Substitutions in a minibinder against an AsnC-type protein

The surface this binder covers is a helical stretch and a neighbouring strand, with adjoining loops, on a bacterial HTH asnC-type domain-containing protein. The binder is a helical miniprotein of 64 residues. All structures and binding effects here are computed, not measured in a laboratory.

Target sequence: MKLDEKDLMLLDLLQQDANISNKEIADRVNLSMTPVYERIKKLMATSVLKQKVFLLDRRKLDLNLMVLVSISMEKHSNESALLFMEEIQKFPEVVECFHVTGAFDYQIKVMVRDVDHYHEFNFNKLATIKGIRHMESYFVMKEIVNTTRLPIFL

Starting binder sequence: MSEEERSFRQRIIFLLEDVRKYKGTHPVIAESLVRMLFKLYPKEAGRYPAFREVAEEAFRVLAQ

Each mutant is made from, and compared with, the parent, meaning the best design so far. Substitutions are always in the binder and carry forward only where stated.

How does glutamine in place of Leu15, with methionine in place of Asp18, look for binding?

Prediction: Very poor; binding deteriorates sharply. In the parent, Leu15 rests against the target's His119 and Asn122, and Asp18 hydrogen-bonds to its Ser137. The mutant cannot be placed reliably, perhaps because both nonpolar packing and a polar bond are disturbed.

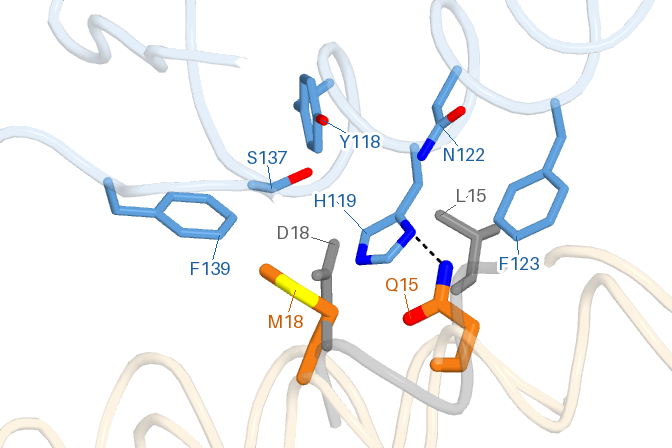
Gln15 and Met18 (orange) replace leucine and aspartate (gray) near target His119, Asn122 and Ser137 (blue). Dashes in these pictures mark polar contacts in a single prediction; only those that persist from model to model count as bonds in the text.

Briefly, what is the expected effect of phenylalanine in place of Arg11 and tryptophan in place of His26?

Prediction: Greatly diminished binding. Arg11 hydrogen-bonds to the backbone of target Phe123 and lies against Phe123, Ala127 and Thr128, while the binder's loop residue His26 touches target Met141. No dependable pose emerges. Phenylalanine cannot supply arginine's bond, which may contribute.

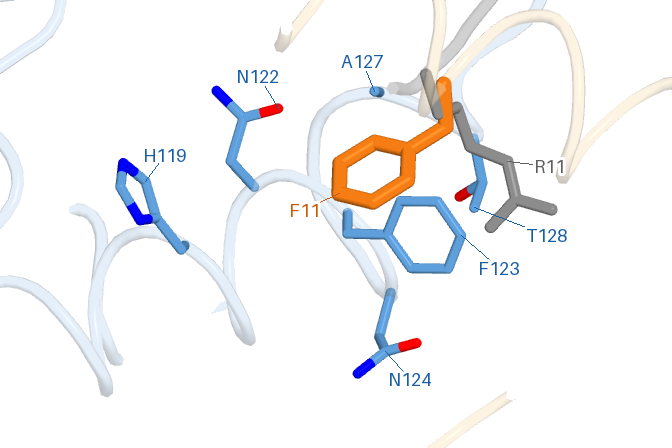
Phe11, overlaid on the parent's pose, near target Phe123, Ala127 and Thr128.

True or false: a mutant with glutamine in place of Phe14 and phenylalanine in place of Asp18 would outperform the parent.

Prediction: False, it would underperform badly. Phe14, on the first helix, covers the target's nonpolar Ala127, Ile132 and Met135. The mutant's placement is uncertain, but glutamine probably suits that patch poorly, and Phe18 lacks aspartate's hydrogen-bonding group.

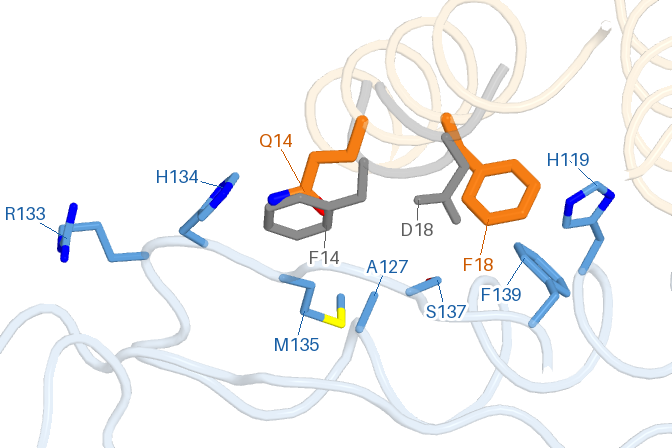
Gln14 and Phe18, overlaid on the parent's pose, near target Ala127, Met135 and Ser137.

With lysine in place of Phe8, serine in place of Arg11 and glutamine in place of Leu15, is the binder stronger or weaker?

Prediction: Much weaker. The original residues line the target's helical stretch, with Phe8 and Arg11 both on its Phe123. No convincing complex forms, plausibly because the replacements remove too much packing surface.

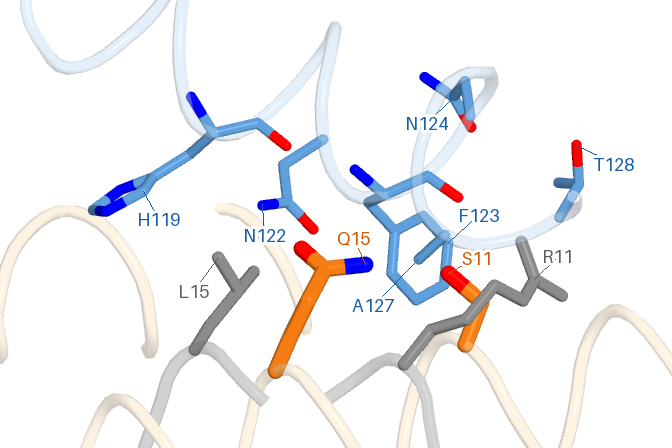
Gln15 and Ser11, overlaid on the parent's pose, near target His119, Phe123 and Ala127.

Does alanine in place of Ile12, with arginine in place of Lys21, help or hurt?

Prediction: It helps, and this mutant becomes the parent. Lys21 only grazes target Glu136 and Tyr138, whereas Arg21 lies against Glu136 and forms a salt bridge with it. Ala12 largely withdraws from target Phe123, which the binder's Leu15 now reaches. Either the charge pairing or the repacking could explain the gain.

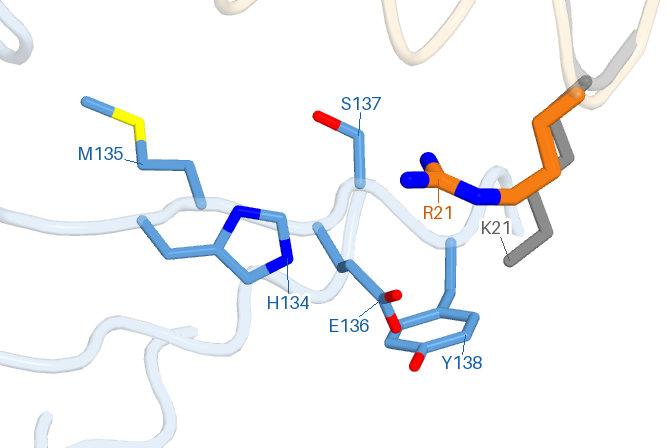
Arginine in place of Lys21, near target Glu136 and Tyr138.

How do tyrosine in place of Leu15, histidine in place of Leu40 and threonine in place of Tyr41 look for binding?

Prediction: Poor; binding deteriorates. Tyr15 hydrogen-bonds to target His119 but gives up leucine's contacts with Asn122 and Phe123. His40 and Thr41 newly reach target His119 and Phe123, respectively, yet the binder's Ser32 loses hydrogen bonds to target Asp116 and His119. The losses seem to outweigh the additions.

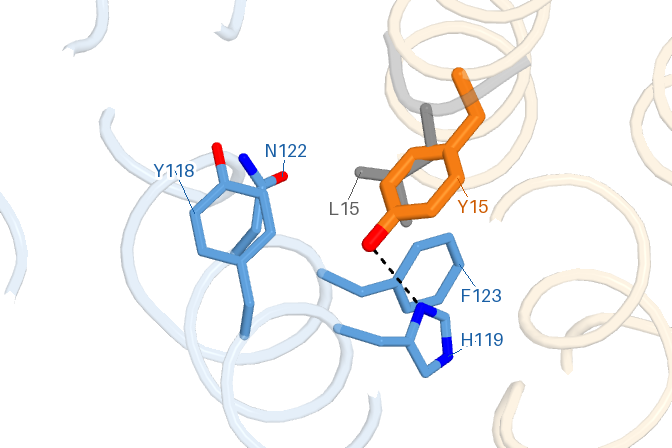
Tyrosine in place of Leu15, near target His119, Asn122 and Phe123.

In short, what should leucine in place of Phe8, methionine in place of Arg21 and glutamate in place of Met36 do to binding?

Prediction: Diminish it greatly, leaving no trustworthy pose. Met36, on the second helix, sits against target His119 and Phe123, where a partly buried charge may be costly. Uncharged Met21 also cannot keep the salt bridge to target Glu136.

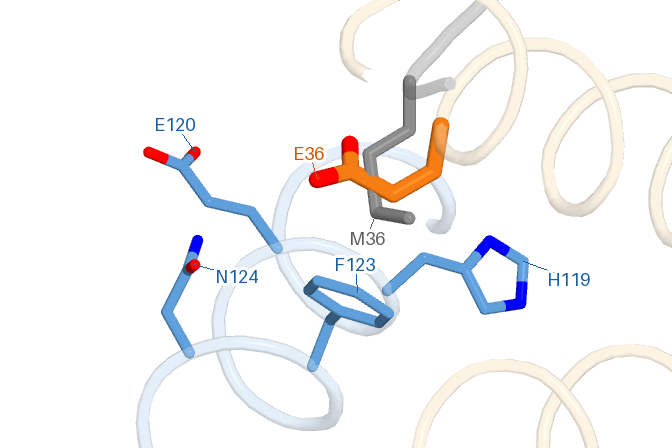
Glutamate in place of Met36, near target His119, Glu120 and Phe123.

True or false: leucine in place of both Phe8 and Asp18, with alanine in place of Leu16, would beat the parent.

Prediction: False, it would fall far behind. Asp18 hydrogen-bonds to both the backbone and side chain of target Ser137, which a leucine side chain cannot do. Leu16 has no lasting target contact but might support the fold. Without a reliable pose, the cause stays open.

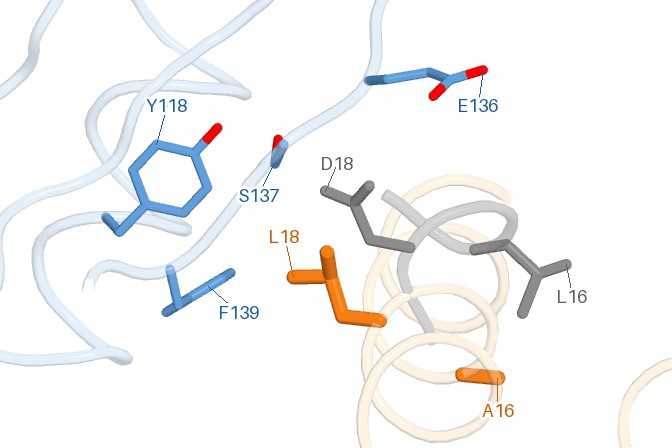
Leu18 and Ala16, shown with target Tyr118, Ser137 and Phe139.

Is a mutant with leucine in place of Glu17 and phenylalanine in place of Arg35 a stronger or weaker binder than the parent?

Prediction: Far weaker, with no settled placement. Glu17 merely brushes target His134 and Met135, but Arg35 forms a salt bridge with target Asp116. Removing that charge pair is a plausible cause.

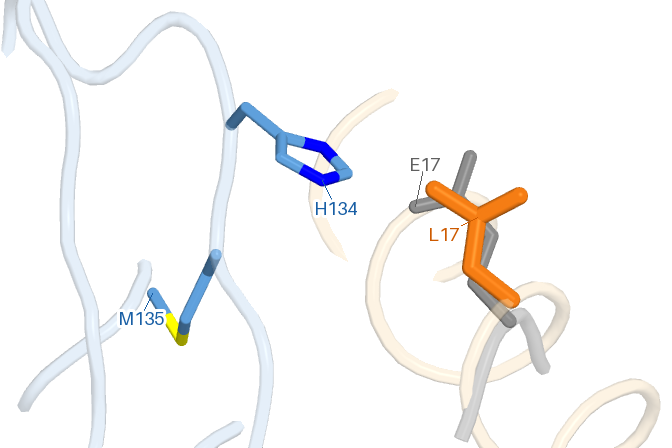
Leucine in place of Glu17, near target His134 and Met135.

Does serine in place of Arg11, with glutamate in place of Asp18, help or hurt?

Prediction: It hurts severely, and the complex is left undefined. Serine is probably too short to span the target's Phe123, Ala127 and Thr128 as arginine does. Glutamate keeps the acidic group that faces target Ser137, so it seems the milder change.

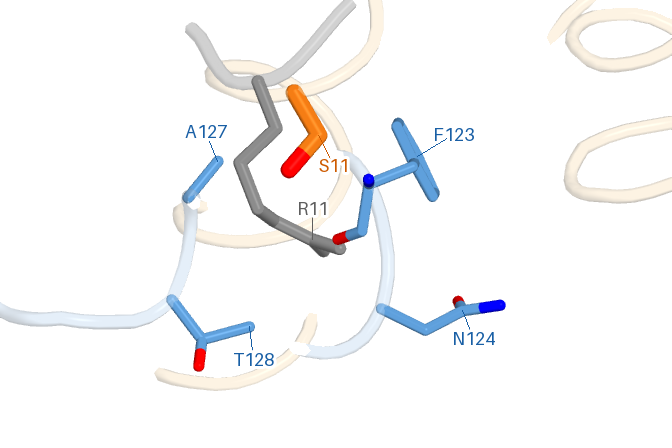
Ser11, overlaid on the parent's pose, near target Phe123, Ala127 and Thr128.

How does binding look with alanine in place of Glu17, glutamate in place of Asp18 and isoleucine in place of Arg21?

Prediction: Poor; it declines. Glu18 preserves the hydrogen bonds to target Ser137, and Ala17 loses only glancing contacts. Ile21 surrenders both packing and the salt bridge at target Glu136, the likeliest cost.

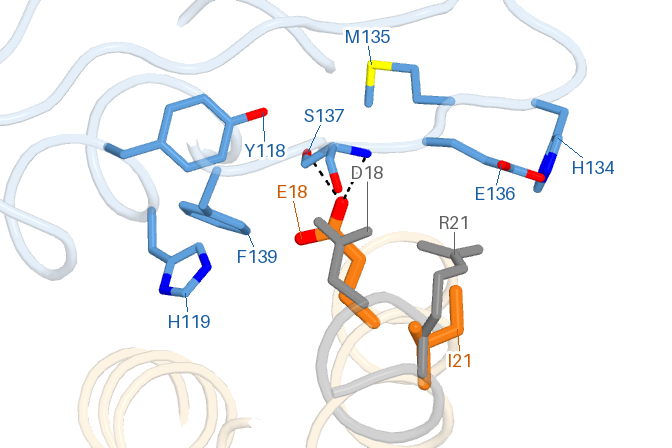
Glu18 and Ile21, shown with target Glu136, Ser137 and Phe139.

What effect is expected from leucine in place of Arg21 and histidine in place of Tyr22?

Prediction: Essentially none, so the parent stays. Leu21 loses the salt bridge but still leans on target Glu136. Like tyrosine, His22 bonds to the backbone of target Ser137 and touches Phe139. The binder's Ser32 loses its bond to target His119. The tie suggests that packing at position 21 may matter as much as charge.

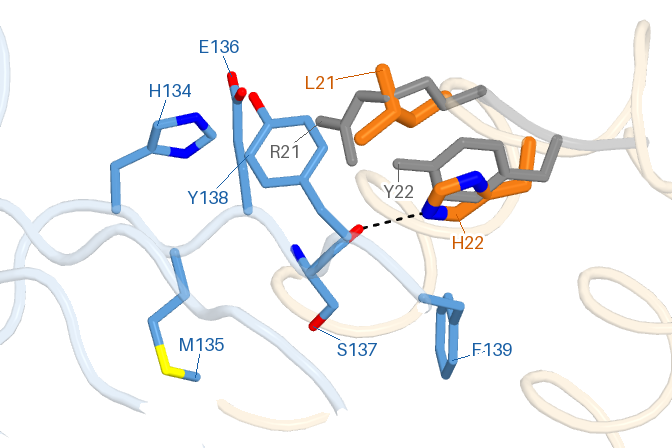
His22 and Leu21, shown with target Glu136, Ser137 and Phe139.

True or false: lysine in place of Phe8, with leucine in place of Arg11, would improve on the parent.

Prediction: False, it would do much worse. Both original residues contact target Phe123. The mutant has no credible pose, possibly because Lys8 brings charge beside that ring while Leu11 cannot make arginine's bond to the target backbone.

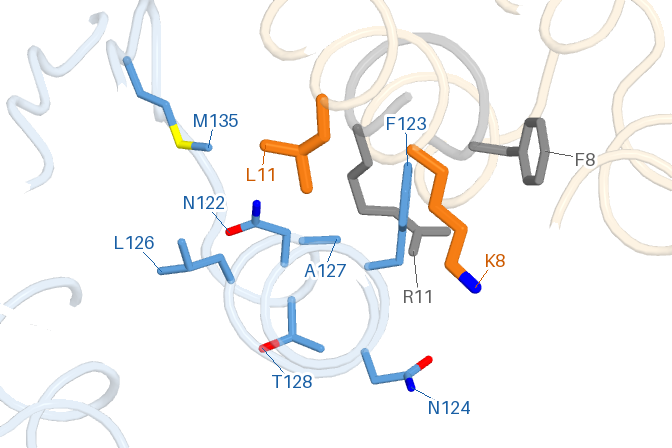
Leu11 and Lys8, shown with target Phe123, Ala127 and Thr128.

Is binding stronger or weaker with leucine in place of both Phe8 and Glu17, and tryptophan in place of Arg11?

Prediction: Much weaker. A rigid tryptophan may not fit where flexible Arg11 lies along target Phe123, Ala127 and Thr128. The mutant's contacts are too uncertain to confirm this or to judge either leucine.

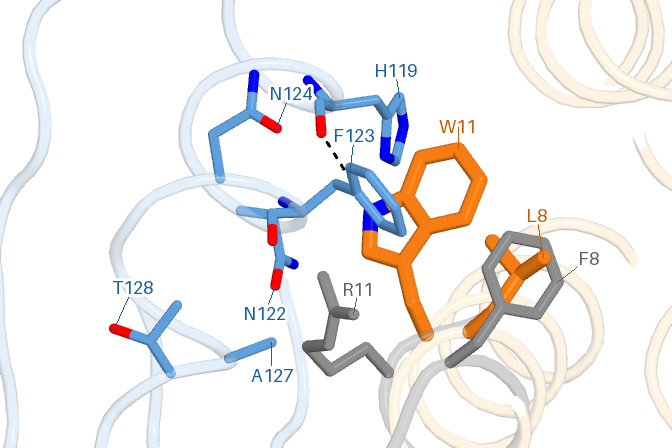
Trp11 and Leu8, shown with target Phe123, Ala127 and Thr128.

Does leucine in place of Phe8, with alanine in place of Leu33, help or hurt?

Prediction: It helps greatly, and both substitutions enter the parent. Leu8 keeps the contact with target Phe123. Leu33 scarcely reaches target His119, whereas Ala33 nestles against it and hydrogen-bonds to it through its own backbone. The binder's Asp18 trades a bond to target Ser137 for one to His119, and its Ser32 gains a bond to the backbone of target Val115. The smaller side chains may allow a closer approach. Earlier losses involving Leu8 probably owe more to its companion substitutions.

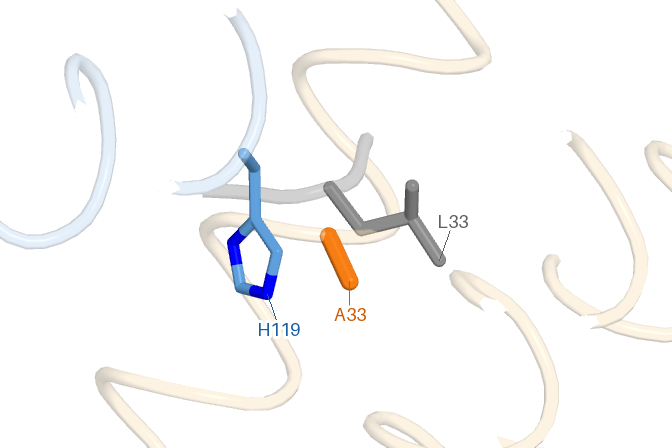
Alanine in place of Leu33, near target His119.

How does glutamate in place of Val28, with lysine in place of both Phe38 and Leu40, look for binding?

Prediction: Promising; binding improves, and all three carry forward. Positions 28 and 38 make no lasting target contact in the current parent or the mutant. Leu40 by now touches target Phe123, as does Lys40, and the binder's Phe14 gains contact with target Arg133. Charged residues may suit exposed positions, but the contacts do not clearly explain the gain.

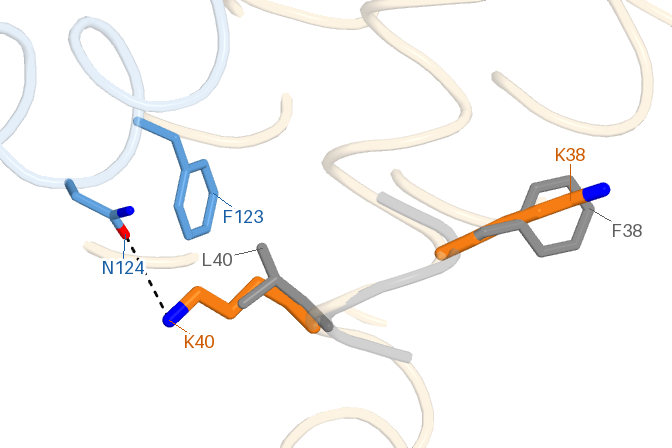
Lys40 and Lys38, shown with target Phe123 and Asn124.

Briefly, what is expected of isoleucine in place of Arg11, valine in place of Ala12 and leucine in place of Arg21?

Prediction: Greatly diminished binding. Ile11 retains the packing against target Phe123, Ala127 and Thr128 but loses the backbone hydrogen bond. Val12, like alanine, only skims Phe123, and Leu21 touches target Glu136 without a salt bridge. Since Leu21 is tolerated in an earlier mutant, suspicion falls mainly on position 11.

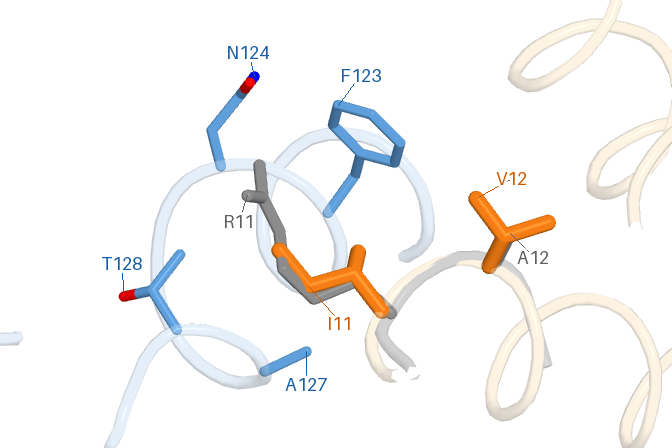
Ile11 and Val12, shown with target Phe123, Ala127 and Thr128.

The best design overall carries Leu8, Ala12, Arg21, Glu28, Ala33, Lys38 and Lys40. It is predicted to bind far better than the start, with a confidently modelled interface.

Final binder sequence: MSEEERSLRQRAIFLLEDVRRYKGTHPEIAESAVRMLKKKYPKEAGRYPAFREVAEEAFRVLAQ

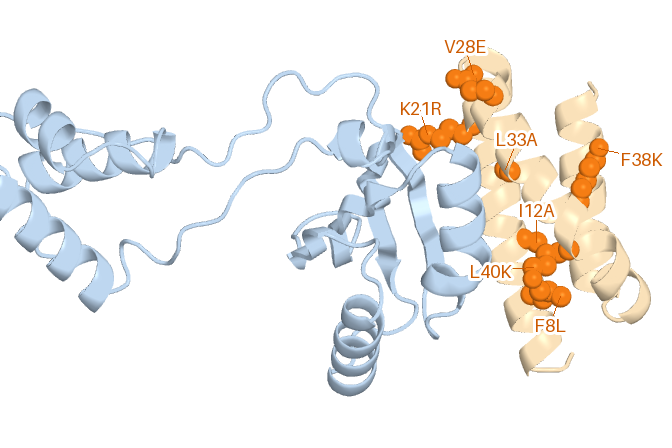
The final complex, with the target pale blue, the binder pale orange and side chains that differ from the start as orange spheres.

The predictions favor a binder that fits closely around the target's His119 and Phe123. On the first helix, that means arginine at 11 for packing and a bond to the target backbone, nonpolar residues at 8 and 15, and aspartate at 18 for hydrogen bonding. Phenylalanine at 14 covers target Ala127, Ile132 and Met135. Along the target's strand, position 21 should reach Glu136, and a hydrogen-bonding ring at 22 should meet Ser137 and Phe139. On the second helix, the favored design has Ser32 and Arg35 engaging target Asp116, and Met36 lying across target His119 and Phe123. Alanines at 12 and 33 each accompany a predicted gain, as do charged residues at 28, 38 and 40 together.

The predictions disfavor replacing Arg11 or Arg35, putting nonpolar residues at 18, and putting polar or charged ones at 8, 14, 15 or 36. Because every mutant combines substitutions, each single-position preference remains an inference.